# A minibinder on the sheet of a COQ10 START domain

The binder covers a face built mainly from β-strands, with adjoining loops and a short stretch of helix, on the coenzyme Q-binding protein COQ10 START domain-containing protein from Nitrososphaerota. Nonpolar side chains there lie among arginines and glutamates. The 67-residue binder meets them with two helices, two strands and their loops.

Target sequence: MPQFSFEKTSTASRDAVYRVFSDYENYQRTSPEFFPSIRIRSVRNNVAVVEEHMNLGDEEFVIMAKHVTDEPVLHDVYVIGGDAKGSHIQEQFIETPEGTKILVDVDLKLKGKMKLGGMFSKNRYQENYEEILDNFIKIAEN

Starting binder sequence: MSEKDKKSEFEELIEILGEFQEEFPKPSKEYLKKHPIILNGVPVLDPEDYDKFFNKHFEAFLKRRAQ

Structure prediction before any mutation:
């Protein structure tokens, strides 16, 4: 089961970075190559249930995800159904003199053939997810 | 309705949607190719068509679950 953590930095303010990273309802509009479909299924307070089609490299994940926000400091994503059910992503946003630091912790739960592939190529999942977040950083900096 | 009952209903909906996603068939590649819209040069799913597909299957799922 791939477990990985990494950090990113941006010259944009924490509020600006957080707004882009946590803007799940607009992921399809702003990043359609990574999110062919985003549909909000339910929202209560700071918790949203979102159906997502997400491209990680050449693999498409179709998931029901629970997004939990604590603006501007935390964004959690829990995969509650579909591909990678049981996975968790946490994004922590830290103000710095140069802008923002983003700490990302991923616990990826894979099934079937994906589970075996993950054992041999977990670097690929991290690299592909980092590509998405690098795109978000570019958006936040413009 | 109390705040406890509203929270419990939302938590139940979360569980139901998670269960549904385990059973919800992924749209076929053929279906996806027939119903794209273009967003910034990228083909994506038409939200209205996809919601019709989703709602049909979700309603059927809820009926099966209630049996």
């Amino acid at each position: 089961m791939p477990q990985f953590s990494f950090e990113k930095t941006s010259t944009a303010s924490r509020d600006a970075v957080y707004r882009v990273f946590s803007d799940y309802e607009n992921y399809q509009r702003t990043s359609p190559e990574f999110f062919p479909s985003i549909r909000i299924r339910s929202v209560r307070n700071n918790v949203a249930v979102v159906e997502e089609h997400m491209n990680l490299g050449d693999e498409e994940f179709v998931i029901m995800a629970k997004h939990v926000t604590d603006e501007p400091v935390l964004h959690d994503v829990y995969v509650i159904g579909g591909d990678a059910k049981g996975s968790h992503i946490q994004e922590q946003f830290i103000e710095t003199p140069e802008g923002t630091k983003i700490l990302v912790d991923v616990d990826l739960k894979l099934k079937g053939k994906m589970k075996l592939g993950g054992m041999f190529s977990k670097n690929r999942y991290q690299e592909n997810y980092e590509e998405i977040l690098d795109n978000f950083i570019k958006i936040a900096e413009n | 309705m109390s705040e406890k009952d509203k929270k419990s209903e939302f938590e139940e909906l979360i569980e139901i949607l998670g269960e549904f996603q385990e059973e919800f068939p992924k749209p076929s590649k053929e279906y996806l190719k027939k119903h794209p819209i273009i967003l910034n040069g990228v083909p994506v799913l038409d939200p209205e068509d996809y919601d019709k597909f989703f709602n049909k299957h979700f309603e059927a799922f809820l009926k099966r679950r209630a049996q």

All structures and binding effects are computed, not measured. Every mutation is in the binder, and each variant is built on and compared with the baseline, the best design up to that point.

## Helix 1 and the binder's strands

Predicted affinity for the target after Leu17Phe+Glu22Lys+Leu39Ser is greatly reduced, and no reliable pose emerges. In helix 1, Leu17 lies against target Arg41, Val49 and Met64, and Glu22 pairs with target Lys111; in strand 1, Leu39 covers target Gln28, Arg29 and Pro32. Added bulk, charge repulsion and lost nonpolar surface could each contribute.

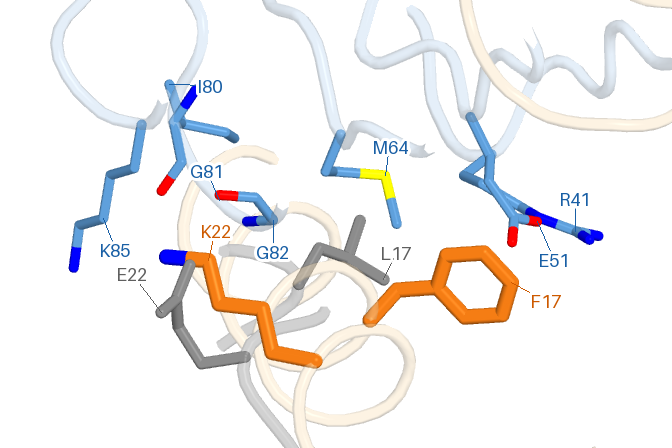
Leu17Phe and Glu22Lys, overlaid on the earlier pose near target Arg41, Met64 and Lys85, with old side chains gray, new ones orange and target residues blue. The close-ups each come from a single predicted structure, whose polar contacts are dashed; some don't hold up in repeat predictions, and the text doesn't count them.

If the binder undergoes Ile14Lys+Gln21Arg, its complex is expected to form far less readily, with no dependable placement. Ile14 rests on target Val49 and Lys66, and Gln21 on target Ile63, Met64, Gly81 and Gly82. Long cations may be hard to accommodate at these helix 1 sites.

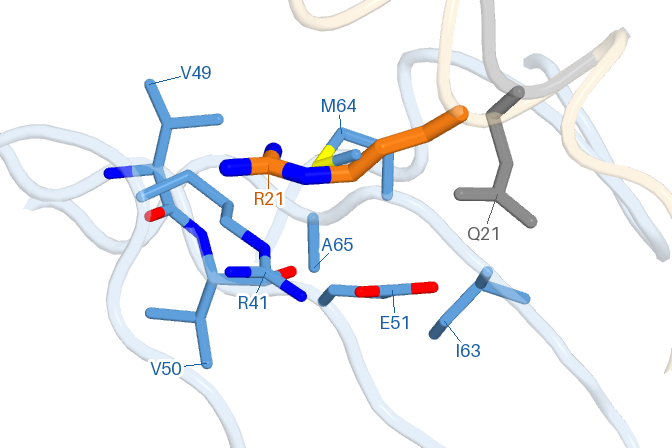
Gln21Arg, overlaid on the earlier pose near target Glu51, Ile63 and Met64.

As far as predicted binding goes, Val42His+Asp49Glu is beneficial, and this variant becomes the baseline. His42, in strand 2, lies against target Pro32 and Glu33 as valine did. Position 49, in helix 2, has no lasting target contact with either acid. A polar ring may suit a proline beside a glutamate, but the unchanged contacts do not explain the gain.

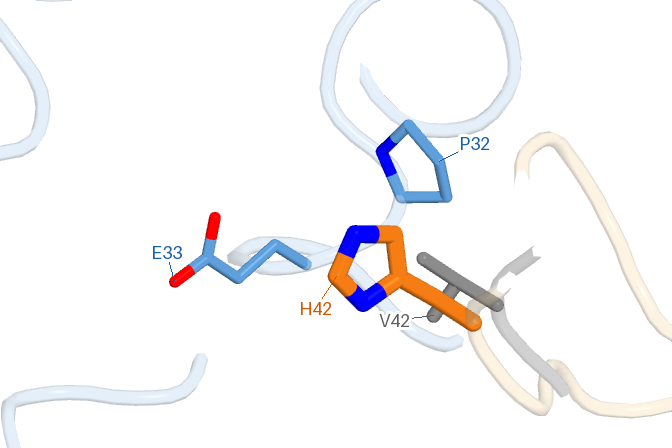
Val42His beside target Pro32 and Glu33.

With Ile14Met+Leu39Trp+Asp51Arg, the modelled hold on the target loosens sharply, leaving the pose uncertain. The baseline has Ile14 on target Val49, Leu39 on target Pro32, and Asp51 of helix 2 in salt bridges with target Arg39 and Arg41. Another arginine would probably be repelled there, though the nonpolar replacements may also fit poorly.

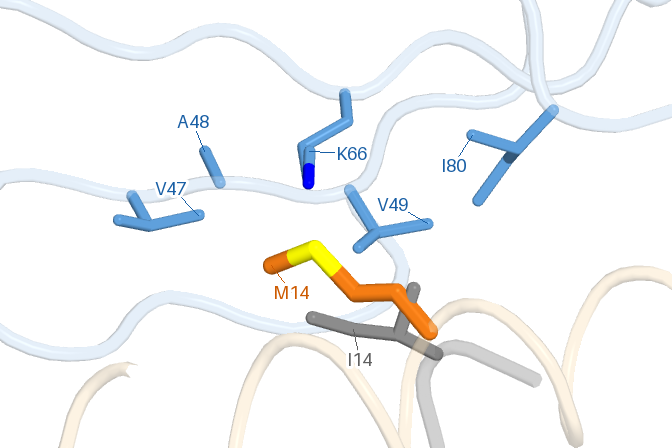
Ile14Met near target Val47, Val49 and Lys66.

## Helix 1 along the target's sheet

Computed affinity after Phe10Gln+Gln21Leu+Lys26Glu falls steeply, and the binder finds no convincing position. The mutations remove the ring that lies across target Ser42, Val43, Arg44 and Val47, the amide beside target Ile63, and the charge paired with target Asp83. Their effects cannot be separated here.

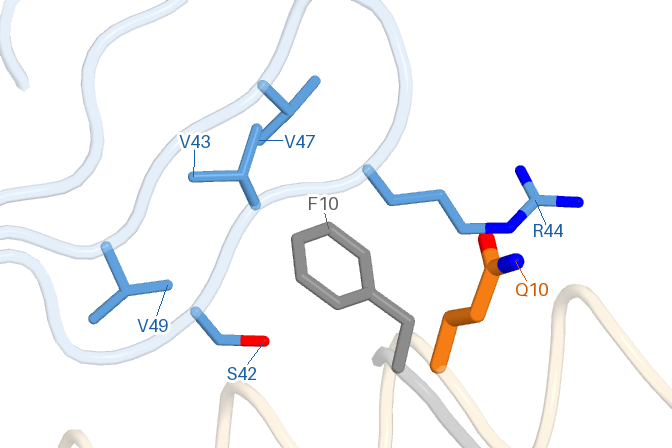
Phe10Gln, overlaid on the earlier pose near target Ser42, Val43, Arg44 and Val47.

With Ile14Val+Glu22Ile, the complex is predicted to form much less readily. Val14 still reaches target Val49, and Ile22 still touches target Lys85, but the hydrogen bond to the backbone of target Gly82 and the salt bridge to target Lys111 disappear. Lost polar pairing and thinner packing at position 14 are both plausible costs.

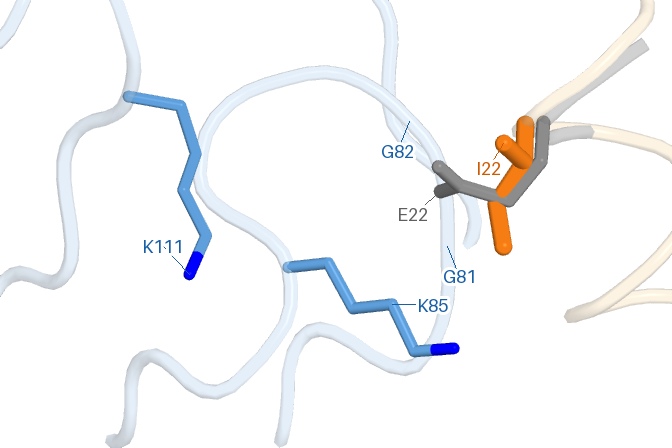
Glu22Ile near target Gly82, Lys85 and Lys111.

Phe10Leu+Phe24Met+Asp51Phe is strongly detrimental to predicted binding and yields no trustworthy pose. Phe24 only grazes target Glu51, so its role may lie within the binder. Leu10 offers less flat surface to the patch around target Val47, and Phe51 cannot neutralize target Arg39 and Arg41.

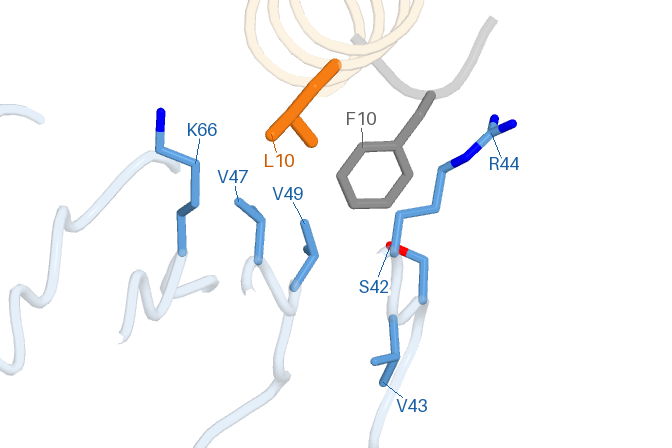
Phe10Leu near target Ser42, Val43, Arg44 and Val47.

With Glu3Leu+Phe10Val+Val44Tyr, the expected hold loosens greatly, and placement is unresolved. The variant drops the salt bridge from Glu3, in the N-terminal loop, to target Arg44 and shrinks the side chain at position 10. It also puts a large ring in strand 2, where Val44 fits against target Gln28, Pro32 and Pro36, possibly crowding them.

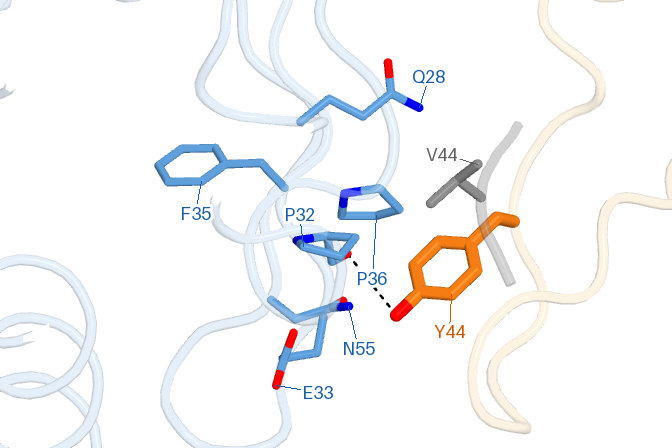
Val44Tyr near target Gln28, Pro32 and Pro36.

Predicted affinity after Phe10Arg+His42Tyr is much lower, again without a reliable pose. Arginine would bring positive charge to where Phe10 meets target Arg44, while tyrosine enlarges the ring beside target Pro32 and Glu33. Either could disturb the fit.

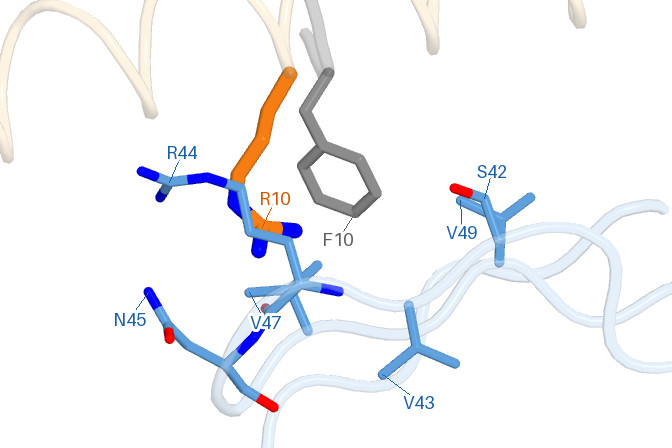
Phe10Arg, overlaid on the earlier pose near target Ser42, Arg44 and Val47.

## Helix 2 and the flanking contacts

If the binder undergoes Tyr50Arg+Asp51Tyr, the complex is expected to form far less readily, and its geometry is uncertain. Baseline Tyr50 lies against target Arg39 and hydrogen-bonds to target Glu51 and His53, while Asp51 pairs with target Arg39 and Arg41. Removing an acid and adding a base probably spoils the match to this arginine-bearing patch.

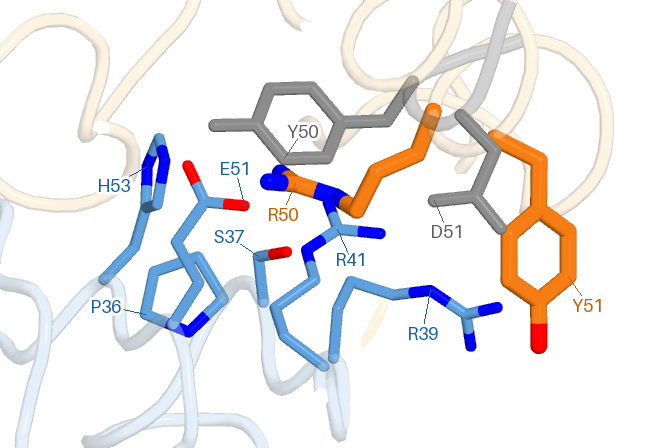
Tyr50Arg and Asp51Tyr, overlaid on the earlier pose near target Arg39, Arg41, Glu51 and His53.

For modelled binding, Glu3Tyr+Phe54Asn is highly detrimental, with no credible pose. Glu3 loses the charge that pairs with target Arg44. In helix 2, a small amide replaces the ring covering target Arg41 and Glu51, which may leave those long side chains poorly packed.

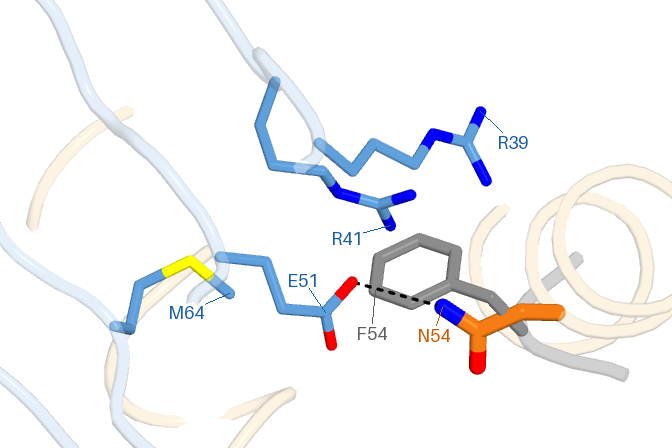
Phe54Asn near target Arg41, Glu51 and Met64.

With Glu3Asn+Phe10Ile, the predicted hold loosens. Asn3 makes no lasting contact with target Arg44, and Ile10 keeps only that arginine among the phenylalanine's partners. Binder Leu13 now touches target Ser42, but this apparently does not replace the reach of the ring.

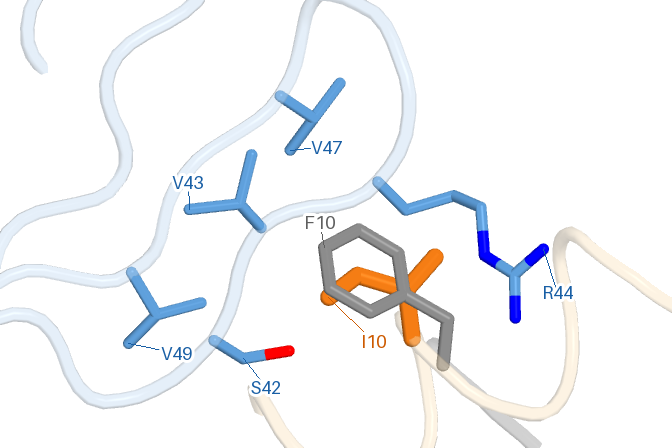
Phe10Ile near target Ser42, Val43, Arg44 and Val47.

Computed affinity after His42Leu+Leu45Asp+Tyr50Lys is reduced. Leu42 leaves target Pro32 and Glu33. Asp45, in the loop before helix 2, loses the backbone hydrogen bonds that Leu45 makes with target Gln28 and Pro36. Lys50 stays on target Arg39 and bonds to target Ser37 instead of Glu51 and His53. Binder Leu39 and Val44 also leave target Pro32, suggesting that this whole edge lifts.

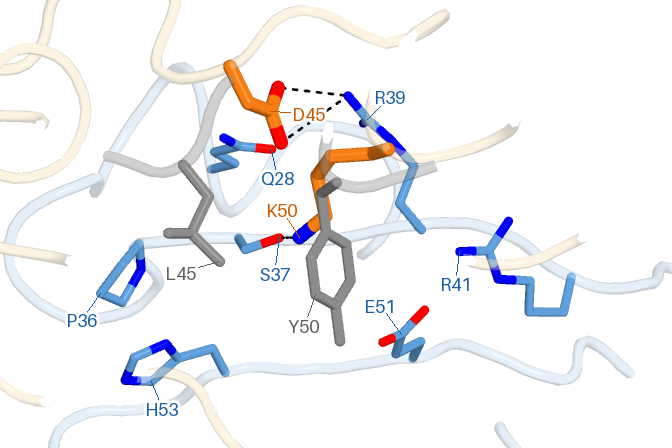
Tyr50Lys and Leu45Asp near target Pro36, Ser37, Arg39, Glu51 and His53.

With Phe10Asp+Ile14Leu+Tyr50Asn, the complex is predicted to form less readily. Asp10 takes over the salt bridge to target Arg44 from Glu3 but loses the ring's other partners. Leu14 touches target Val49 and Lys66. Asn50 bonds to target Ser37 and gives up target Glu51 and His53, while binder Phe54 also leaves that glutamate. The new polar contacts seem a poor exchange for aromatic packing.

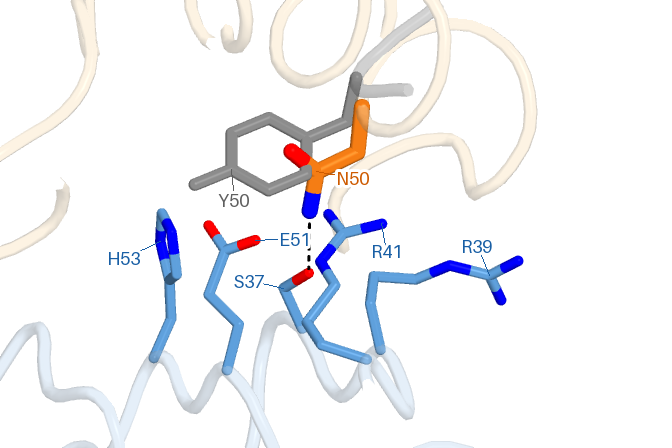
Tyr50Asn near target Ser37, Arg39, Glu51 and His53.

Lys26Arg+Leu45Arg is very detrimental to expected binding, and no dependable pose is found. Position 26, in helix 1, keeps a positive charge where lysine meets target Val62 and Asp83. The greater chemical change is at Leu45, where arginine may disrupt packing on target Ser37 and His53 and, with it, the backbone pairing.

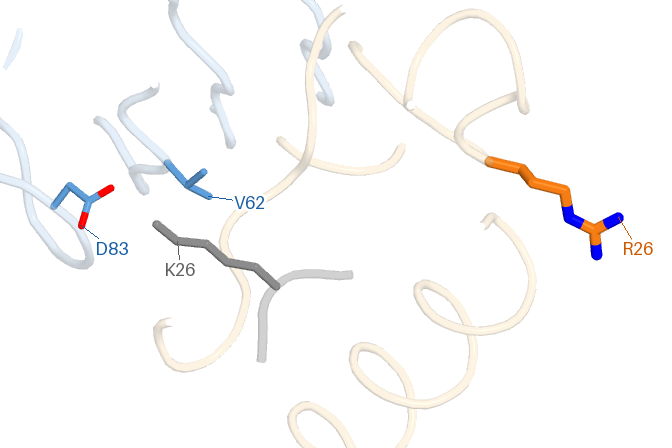
Lys26Arg, overlaid on the earlier pose near target Val62 and Asp83.

## Helix 1 and the neighbouring loops

With Gln21Tyr+Lys26Asn, the modelled hold is essentially unchanged, and the baseline is retained. Tyr21 keeps the glutamine's partners, adds target Val62 and hydrogen-bonds to target Glu51. Asn26 stays on target Val62 but loses the salt bridge to target Asp83. Binder Glu22 trades target Gly82 and Lys111 for a salt bridge with target Lys85. Gains and losses appear to cancel.

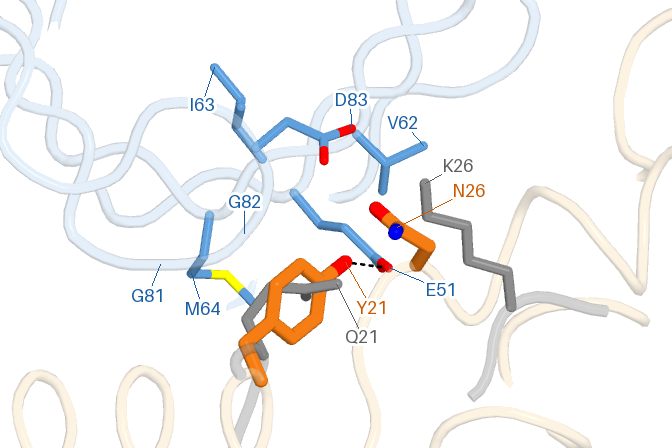
Gln21Tyr and Lys26Asn near target Glu51, Val62, Met64 and Asp83.

Predicted affinity after Lys4Glu+Lys7Arg+Gly18Glu is sharply reduced. In the N-terminal loop, position 4 remains free of the target and Arg7 only brushes target Arg44, on which lysine rested. Glu18 presses on target Ile80, where glycine left room. Binder Leu17 loses target Val49 and Met64, and Gln21 loses target Ile63, suggesting that the added side chain wedges helix 1 away.

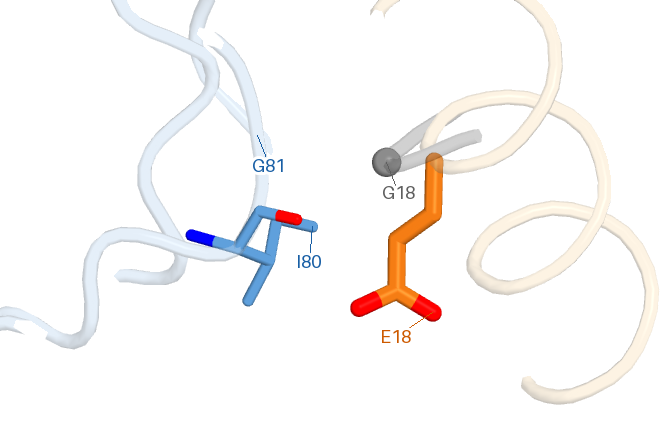
Gly18Glu beside target Ile80 and Gly81.

If the binder undergoes Ser8Asp+Lys26Glu+Asn40Gly, its complex is expected to form far more readily, and this variant becomes the baseline. None of the new residues contacts the target steadily: loop position 8 stays free, Glu26 gives up target Val62 and Asp83, and loop position 40 no longer grazes target Arg29 and Pro32.

Elsewhere, binder Gln21 gains a hydrogen bond to the backbone of target Ile63, and Pro25 settles on target Val62 and Gly82. The Glu3 salt bridge and the Tyr50 hydrogen bond to target His53 are lost. Helix 1 may seat better, and glycine may ease the turn between the strands, but no single mutation can be credited. Lys26Glu also occurs in the much poorer variant with Phe10Gln+Gln21Leu, so its companions matter.

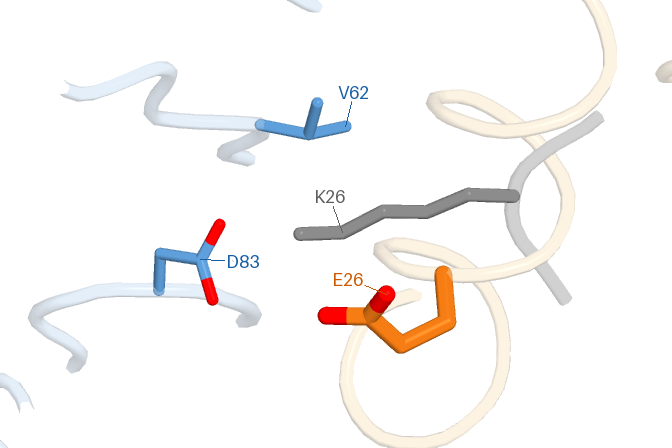
Lys26Glu near target Val62 and Asp83.

As far as predicted binding goes, Phe10Tyr+Leu17Trp+Asp51Glu is strongly detrimental and gives no reliable pose. Each mutation keeps the general chemistry but adds size: a hydroxyl near target Val47, an indole where leucine meets target Val49 and Met64, and a longer acid at target Arg39 and Arg41. At least one of these sites probably has little room to spare.

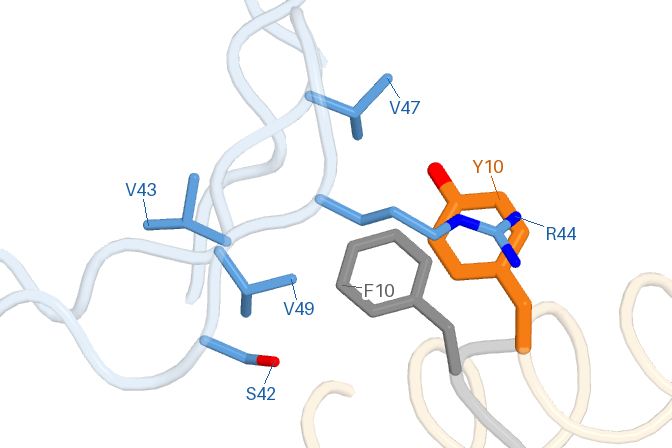
Phe10Tyr, overlaid on the earlier pose near target Ser42, Val43, Arg44 and Val47.

## The interface as a whole

The best design carries Ser8Asp+Lys26Glu+Asn40Gly+Val42His+Asp49Glu. It is predicted to bind far better than the starting design, with a confidently modelled interface.

Final binder sequence: MSEKDKKDEFEELIEILGEFQEEFPEPSKEYLKKHPIILGGHPVLDPEEYDKFFNKHFEAFLKRRAQ

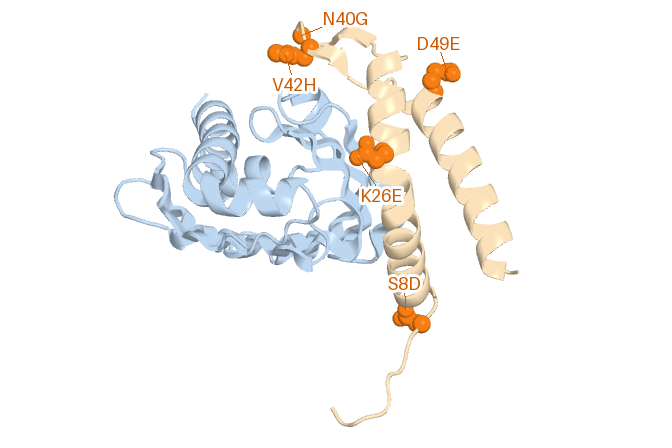
The final complex, with the target pale blue, the binder pale orange and side chains that differ from the start as orange spheres.

Because mutations come in groups, preferences at single positions are inferences. Along helix 1, the predictions favor Phe10 across target Ser42 to Arg44 and Val47, medium aliphatic side chains (Ile14 and Leu17) over target Val49 and Met64, and glycine at 18. They favor polar groups at 21 and 22, with Gln21 bonding to the backbone of target Ile63 and Glu22 to target Gly82 and Lys111, although Tyr21 is tolerated alongside Asn26. Position 26 needs no positive charge; in the final design, binder Lys29 pairs with target Asp83.

Around target Pro32 and Pro36, the favored arrangement is compact packing by Leu39, His42 and Val44, with Leu45 pairing backbone to backbone. Helix 2 does best with aromatic Tyr50 and Phe54 around target Glu51 and a short acid, Asp51, facing target Arg39 and Arg41. The predictions argue against replacing these rings or that aspartate, adding bulk at 17, 18 or 44, and placing charge at 10, 14 or 45. They favor keeping this core intact and exploring its margins.